# Mutational analysis of a minibinder against a bacterial nucleotide binding methyltransferase

The target is a bacterial nucleotide binding methyltransferase.

Target sequence: MHHFLKANGTFIFSIEHPVFTAEGSQDFIYDEDGNIISFPVDHYFDSGKRTVHFLGQDMTKYHRTITQYFESLRQNGFRVDQLKEPTPGEEMQDIPGMRDEFRRPMMLIFSATNIK

Starting binder sequence: MKFPPLVAISKNGKVAVGHIEPTEENFSDLIERAKEEAKKEKKTVAPSFEEYEKEMKKLGWNLR

A model of the two together, with the target as the first chain:
């Protein structure tokens, strides 16, 4: 029989989306005219260290799969209630480049309840 | 391009909102760090996911 759970609170947080972090460069692939061809997803199940080049600097980030985030939360006493992927609202879509956010998810939002 | 910026974790544990940067190999350490950063930021914590969604819309983001 499942015990009734006591909630201590709700944890809502965002991470960089595993689709966004997987390949490592975090860049689109462009054609010769500067149009977006695609966003690469590669090495997705090879979780771990990534080196990201940003503004001429190397930054270390860690790639994790969706399962790794989900199971870590469960093992730490959370029940995952919601997953959300933000996209620009209509008012933001006129900003140059903002429509490109529909080509891949950049962020993943969890809503989880502490059940321990 | 800016990430959704909302960061907060309620001290009373009712609602916590934050962004967890993927800078550490151990995710549990990232959760603790996010909790500490939320305490420092003193942001208003939305009491429900519906209220969080309203705040994200004000910042220009639809949650799908």
């Amino acid at each position: 029989m499942h015990h009734f759970l006591k909630a201590n609170g709700t944890f809502i947080f965002s991470i960089e989306h595993p689709v966004f972090t997987a390949e490592g460069s975090q860049d689109f692939i462009y054609d010769e005219d500067g149009n977006i061809i695609s966003f690469p997803v590669d090495h997705y199940f090879d979780s771990g260290k990534r080196t990201v080049h940003f503004l001429g600097q190397d930054m270390t980030k860690y790639h994790r799969t969706i399962t790794q985030y989900f199971e870590s939360l469960r093992q730490n006493g959370f029940r995952v209630d919601q997953l959300k992927e933000p996209t620009p609202g209509e008012e933001m879509q006129d900003i140059p480049g903002m429509r490109d956010e529909f080509r891949r998810p950049m962020m993943l939002i969890f809503s989880a309840t502490n059940i321990k | 391009m800016k990430f959704p910026p909302l960061v907060a974790i309620s001290k009373n544990g009712k609602v916590a909102v934050g962004h967890i940067e993927p800078t550490e190999e151990n995710f549990s350490d990232l959760i603790e760090r996010a909790k500490e950063e939320a305490k420092k930021e003193k942001k208003t914590v939305a009491p429900s996911f519906e209220e969080y969604e309203k705040e994200m819309k004000k910042l220009g983001w639809n949650l799908r």

All structures and binding effects described here are computed, and none has been measured experimentally.

## The first strand and its flanking regions

The first mutant is Gly18→Ala/Lys35→Met. In the starting binder, Gly18 on the first strand forms backbone hydrogen bonds with target Ile12 and Ser14, while Lys35 on the first helix has no lasting partner. The pair is predicted to strengthen binding and becomes the baseline. Ala18 keeps the strand pairing, and Met35 settles against target His2, Phe4, Leu5, Phe11 and Phe78. This largely hydrophobic patch probably suits methionine better than a charged lysine, although Ala18 may also contribute.

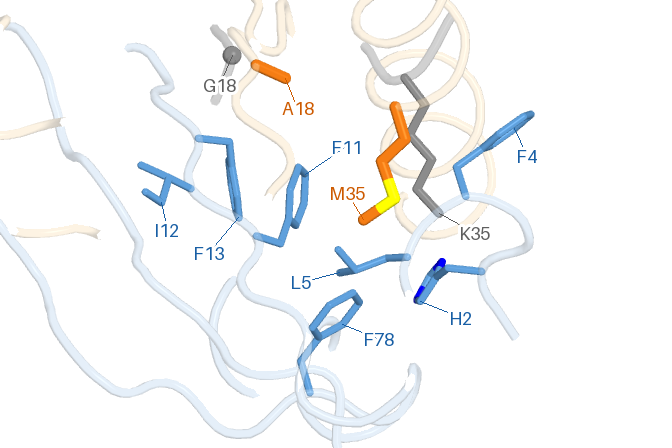
Gly18→Ala/Lys35→Met near target Phe4, Phe11, Ile12 and Phe78, with old side chains gray, new ones orange and target residues blue. These views use one predicted model apiece and draw its polar contacts as dashes; the description keeps to bonds found in a majority of the models.

Met1→Glu/Ala16→Asp changes a terminal residue resting on target Met98 and a strand residue paired with the backbone of target Thr10 and Ile12. Predicted affinity falls. The binder shifts, with Glu1 only grazing target Phe54 and Asp16 losing the pairing. Aspartate is poorly suited to strands, which may explain the disruption.

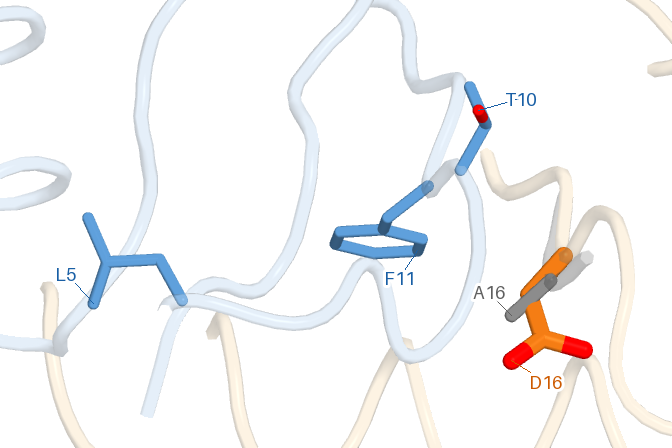
Ala16→Asp beside target Leu5, Thr10 and Phe11.

In Glu24→Ile/Ile31→Gln, the original glutamate forms a salt bridge with target Lys49 and touches Tyr62, and the isoleucine lies against target Phe11 and Phe78. The mutant is less likely to bind, by the model. Ile24 makes a backbone hydrogen bond to target Arg64, and Gln31 meets target Met1. Losing either the charge pair or the hydrophobic packing could be responsible.

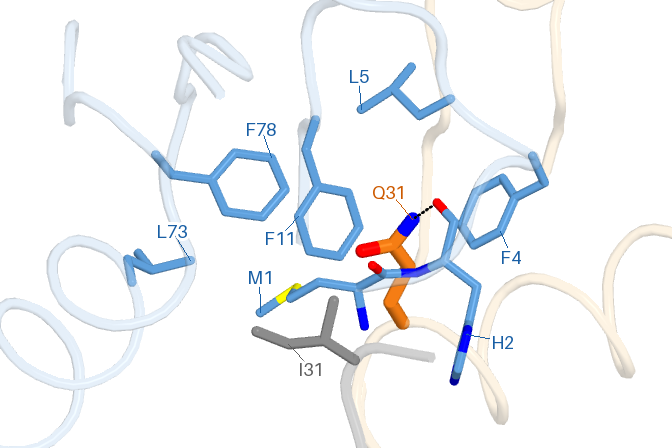
Ile31→Gln near target Met1, Phe11 and Phe78.

Ala16→Ser/Thr23→Ala alters the alanine paired with target Thr10 and Ile12, and a loop threonine whose backbone bonds to target Arg64. The predicted effect is strongly negative. Neither new residue keeps those bonds, and the binder's salt bridges to target Lys49 and Lys61 disappear. Both polar replacements at position 16 coincide with lost pairing, suggesting a preference for a nonpolar residue.

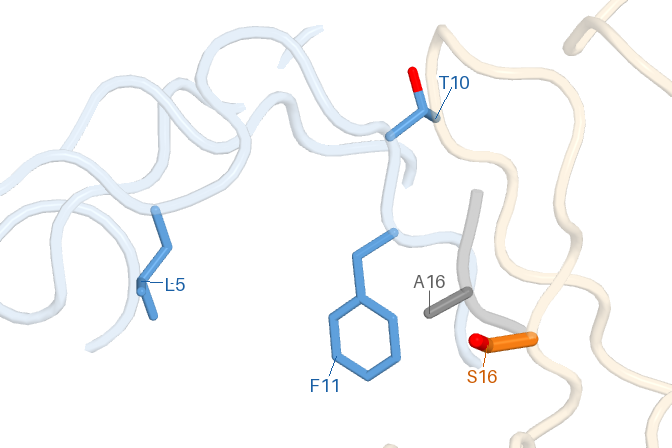
Ala16→Ser beside target Leu5, Thr10 and Phe11.

His19→Thr/Pro22→Gly replaces a histidine that hydrogen-bonds to target Ser14 and touches Ile15, along with a proline only loosely near target Tyr62. This is predicted to weaken binding. Thr19 still bonds to target Ser14 but loses the bond to its backbone and the Ile15 contact, while Gly22 pairs with target Tyr62. Threonine's shorter reach or a more flexible loop may outweigh that gain.

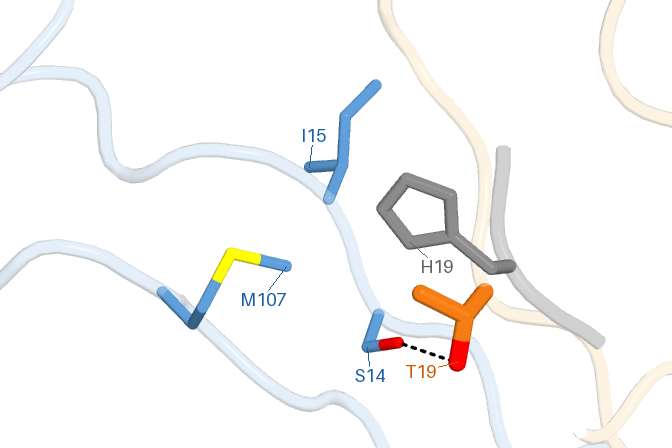
His19→Thr with target Ser14, Ile15 and Met107.

## The second helix and terminal strand

Phe49→Tyr/Leu63→Asp affects two hydrophobic binder residues: Phe49 contacts target Ile12, Gln82, Lys84 and Ser111, and Leu63 contacts target Lys84, Pro86 and Ile109. Predicted affinity falls sharply. Tyr49 retains only target Ile12, while Asp63 forms a salt bridge with target Lys84 but leaves Pro86 and Ile109. The new charge pair apparently cannot make up for the lost packing.

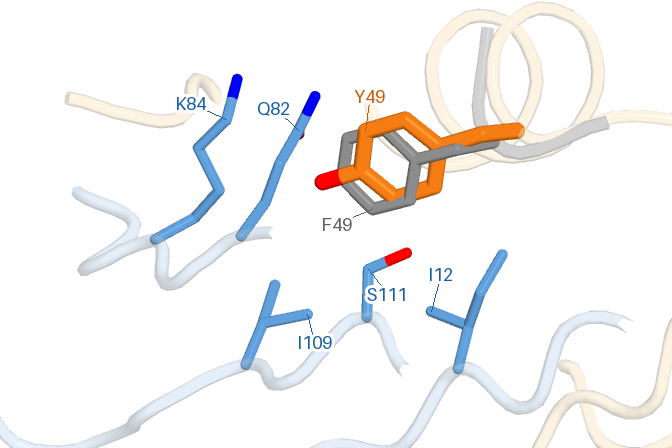
Phe49→Tyr among target Ile12, Gln82, Lys84 and Ser111.

Trp61→Gln/Leu63→Asp combines the same leucine mutation with removal of a tryptophan spanning target Pro86, Thr87, Pro88, Met92 and Met98. The predicted effect is negative. Gln61 moves to target Met106, Asp63 scarcely reaches the target, and backbone bonds to target Thr87 and Gly89 vanish. The two hydrophobic side chains probably hold the binder's terminal strand in place.

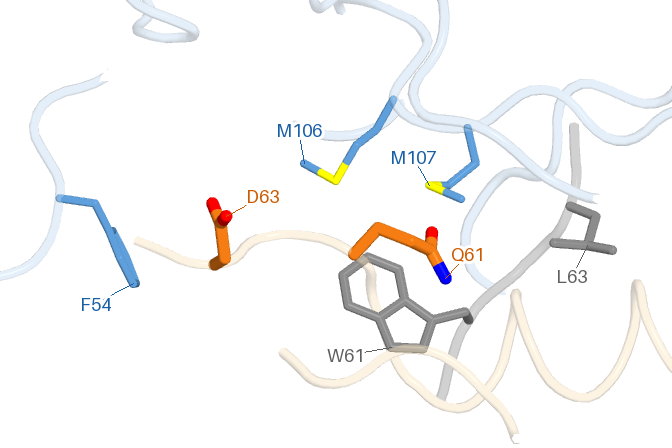
Trp61→Gln/Leu63→Asp near target Phe54, Met106 and Met107, with the old binder superimposed on the new arrangement.

## The helical faces and strand side chains

In Val15→Ile/Phe27→Tyr, the valine brushes target Leu5, Thr10 and Ile12, and the phenylalanine nestles among target Phe13, Tyr69, Ser72 and Leu73. By the model, this mutant is much less likely to bind. Ile15 gains packing against target Thr10 and Ile12, but Tyr27 loses target Phe13 and Leu73. The added hydroxyl may be hard to accommodate in that nonpolar site.

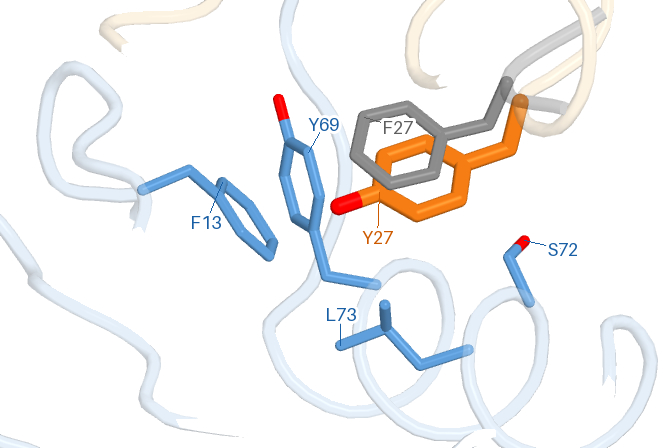
Phe27→Tyr among target Phe13, Tyr69, Ser72 and Leu73.

Ile31→Met/Tyr52→Lys changes the isoleucine on target Phe11 and Phe78 and a tyrosine covering target Ile12 and Ile109. Binding is predicted to weaken. Met31 reaches target Phe11, Leu73 and Asn76, whereas Lys52 only skims target Ile12. Uncovering the two target isoleucines is a plausible cost, as is the loss of binder Phe27's contact with target Leu73.

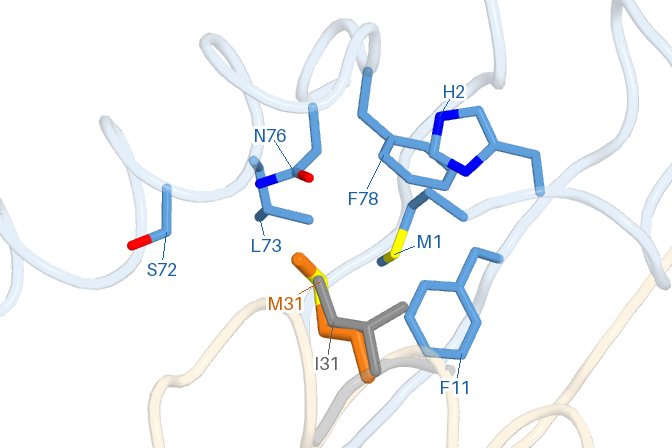
Ile31→Met near target Phe11, Leu73, Asn76 and Phe78.

Val17→Glu/Phe49→Ile replaces two residues that share target Ile12, with Phe49 also touching target Gln82, Lys84 and Ser111. Predicted affinity drops steeply. Ile49 keeps the same partners, but Glu17 has no stable contact and the strand unpairs from target Thr10. Placing a charge beside target Ile12 is a likely cause, though the smaller residue at 49 may matter too.

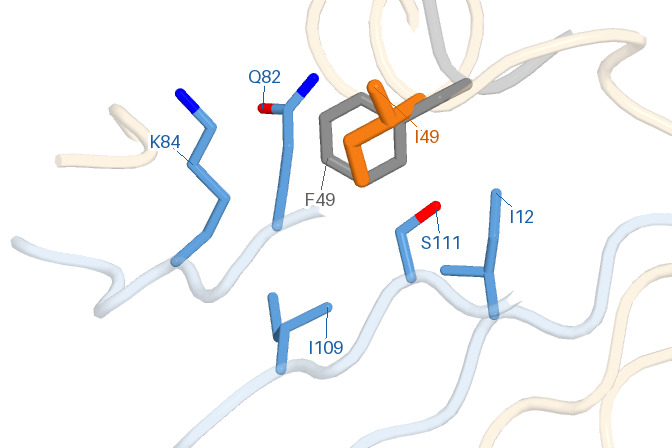
Phe49→Ile among target Ile12, Gln82, Lys84 and Ser111.

Lys39→Tyr/Phe49→Asp alters a lysine lying against target Phe4 and the same phenylalanine over target Ile12. The predicted effect is large and negative. The model cannot place this binder reliably, so no new contacts can be assigned. A carboxylate would be costly to bury where the aromatic ring sat, but that explanation is tentative.

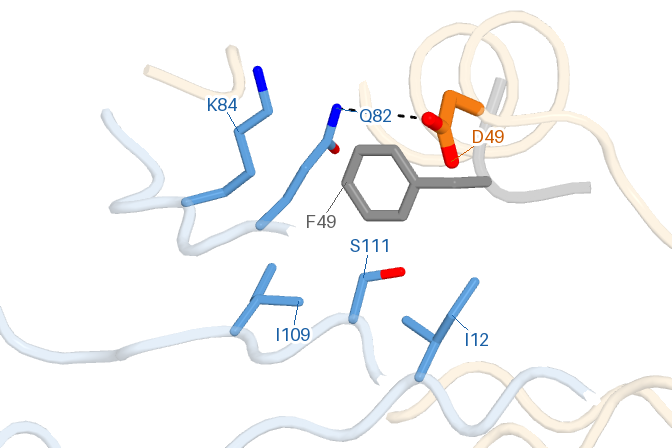
Phe49→Asp shown with target Ile12, Lys84 and Ile109.

Ala18→Tyr/Lys39→Met changes the alanine paired with target Ile12 and Ser14 and the lysine on target Phe4. The model rates binding as less likely. Both new residues keep those contacts, while binder Glu24 loses target Lys49 and Tyr62 as its loop rearranges. Contacts at the mutated sites do not explain the decline.

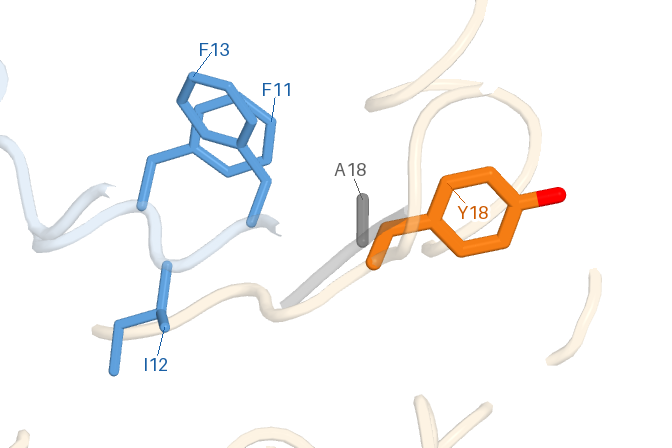
Ala18→Tyr beside target Phe11, Ile12 and Phe13.

## The chain ends and first helix

In Ala8→Gly/Asn62→Asp, the loop alanine has no persistent target contact, and the asparagine pairs with the backbone of target Thr87. Predicted affinity rises markedly, and this mutant becomes the baseline. Gly8 likewise lacks a partner, Asp62 keeps the pairing, and binder Trp61 loses target Met92. These contacts leave the gain unexplained.

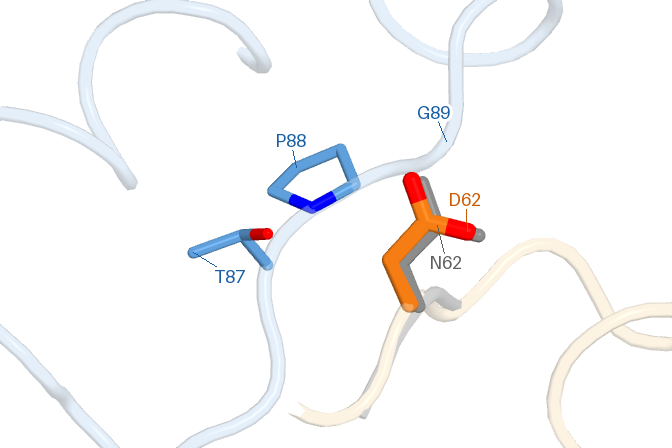
Asn62→Asp beside target Thr87, Pro88 and Gly89.

Phe27→Leu/Leu30→Phe swaps the ring among target Phe13, Tyr69, Ser72 and Leu73 with a leucine that hardly reaches target Arg64. The swap is predicted to weaken binding greatly. Leu27 touches target Arg64, Tyr69 and Ser72, and Phe30 finds no regular partner. As with tyrosine at 27, target Phe13 and Leu73 are lost, suggesting that phenylalanine's shape matters as well as its hydrophobicity.

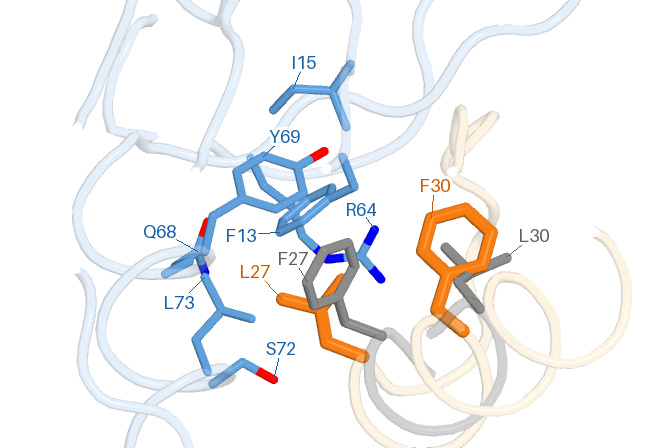
Phe27→Leu/Leu30→Phe near target Phe13, Arg64, Tyr69 and Leu73.

Pro5→Phe/Glu41→Ser replaces a loop residue and a helix residue, neither in sustained contact with the target. The predicted effect is positive, and both mutations join the baseline. Phe5 now rests on target Met107 and binder Met1 reaches target Met106, while Ser41 remains unengaged. Better coverage of these nonpolar methionines may account for the gain, though the two mutations are not tested separately.

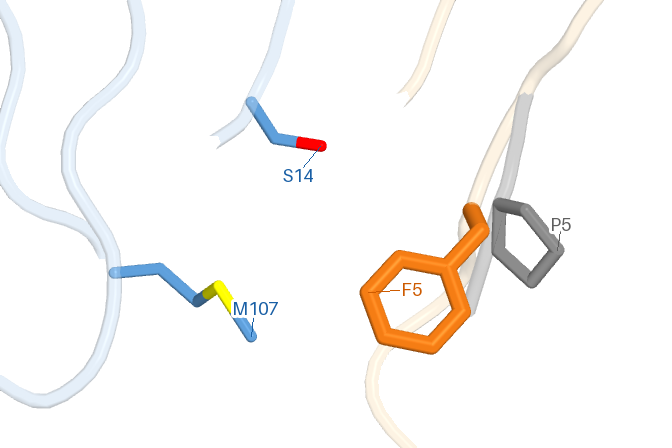
Pro5→Phe with target Ser14 and Met107.

Asp62→Asn/Leu63→Phe reverts the residue paired with target Thr87 and enlarges the leucine on target Lys84, Pro86 and Ile109. Predicted affinity is essentially unchanged, and the baseline stays. Both positions keep their partners, so 63 appears to accept either hydrophobic residue. The result also hints that Gly8 contributed to the earlier gain, unless Phe63 is offsetting the loss of Asp62.

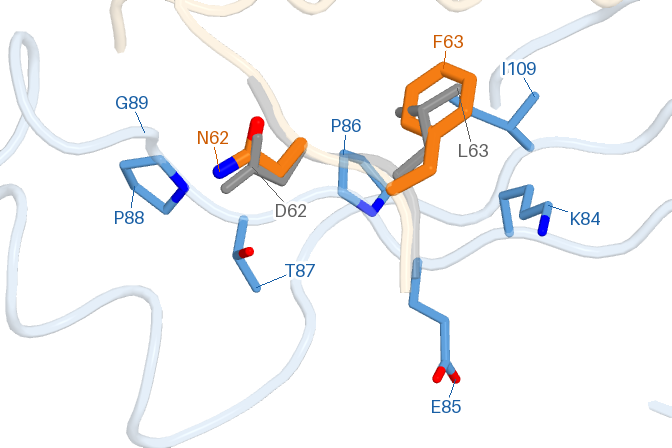
Asp62→Asn/Leu63→Phe along target Lys84, Pro86, Thr87 and Ile109.

## The central loop and the surface around target Ile12

In Glu24→Phe/Ser48→Pro, the glutamate now bonds through its backbone to target Arg64, and the serine lies at the fringe of target Ile12. The mutant is far less likely to bind, by the model. Phe24 keeps the bond and Pro48 makes no lasting contact, so local contacts offer little explanation. An exposed ring or a proline-constrained backbone could be unfavorable.

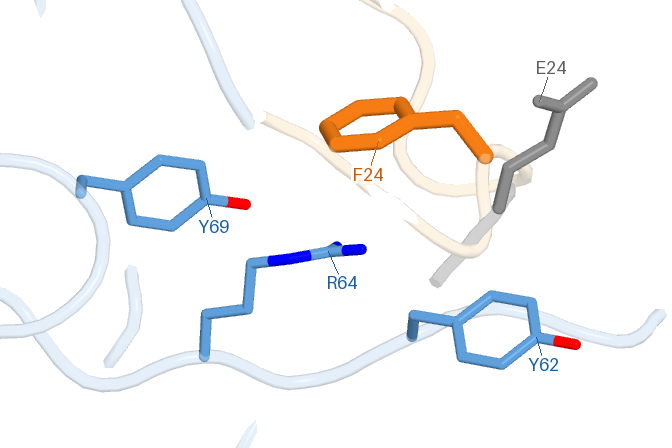
Glu24→Phe near target Tyr62, Arg64 and Tyr69.

Phe49→Ile/Tyr52→Leu removes both rings over target Ile12, which also reach target Gln82 and Ile109, respectively. Predicted affinity falls. Ile49 keeps target Ile12, Lys84 and Ser111 but loses Gln82, Leu52 keeps only target Ile12, and binder Phe5 moves off target Met107. Smaller aliphatic side chains probably cover this surface less completely.

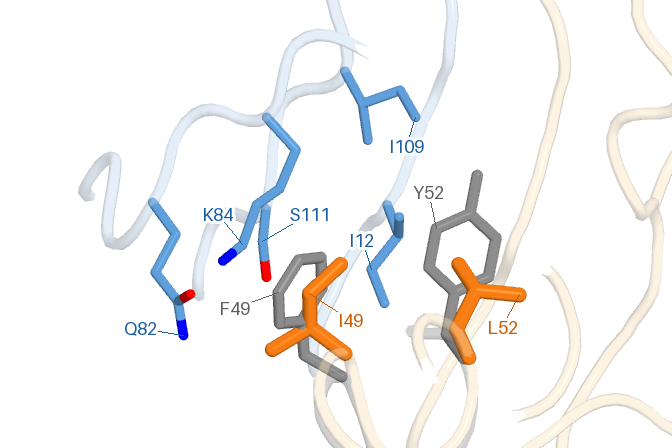
Phe49→Ile/Tyr52→Leu among target Ile12, Gln82, Lys84 and Ile109.

Val15→Thr/Asn26→Ser changes two peripheral residues, the valine near target Leu5, Thr10 and Ile12 and the asparagine near target Arg64. The predicted effect is about neutral, and the baseline is retained. Thr15 leans against target Thr10, while Ser26 stays at the margin of target Arg64. Both positions seem to tolerate small polar side chains.

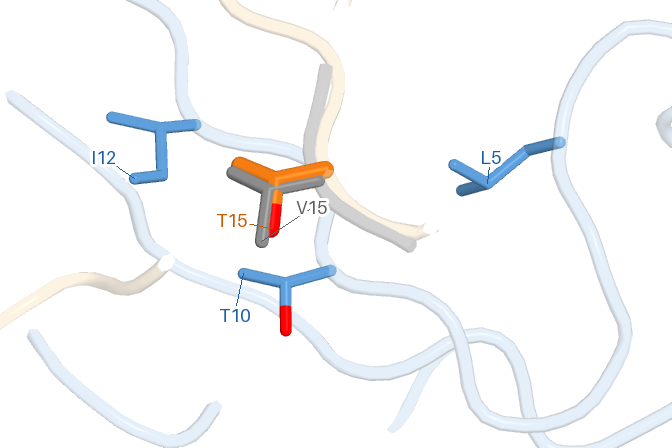
Val15→Thr beside target Leu5, Thr10 and Ile12.

## The interface as a whole

The best design carries Pro5→Phe/Ala8→Gly/Gly18→Ala/Lys35→Met/Glu41→Ser/Asn62→Asp and is predicted to bind much more strongly than the starting binder.

Final binder sequence: MKFPFLVGISKNGKVAVAHIEPTEENFSDLIERAMEEAKKSKKTVAPSFEEYEKEMKKLGWDLR

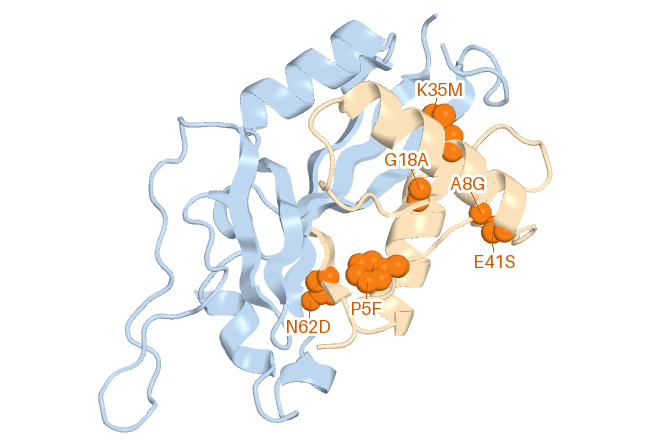
The final complex, with the target pale blue, the binder pale orange and side chains that differ from the start as orange spheres.

The predictions favor a binder that pairs its backbone with two stretches of the target and covers the nearby nonpolar surfaces. Binder residues 14 to 20 run along target Thr10 to Ser14, with alanine preferred at 16 and 18, valine at 17 and histidine at 19. Binder residues 60 to 64 follow target Glu85 to Gly89, supported by tryptophan at 61 and leucine or phenylalanine at 63.

Around these strands, the favored binder has Phe27 reaching target Phe13 and Leu73, Ile31 and Met35 at the patch around target Phe11, the Phe49 and Tyr52 rings over target Ile12, and Phe5 against target Met107. Gly8 with Asp62 is also favored, for reasons the contacts do not reveal.

The predictions argue against polar or charged replacements at binder positions 16, 17, 31, 61 and 63, hydroxylating or shrinking the phenylalanines at 27 and 49, removing the ring at 52, and making Glu24 hydrophobic. Because every mutant changes two residues, each single-position preference remains an inference.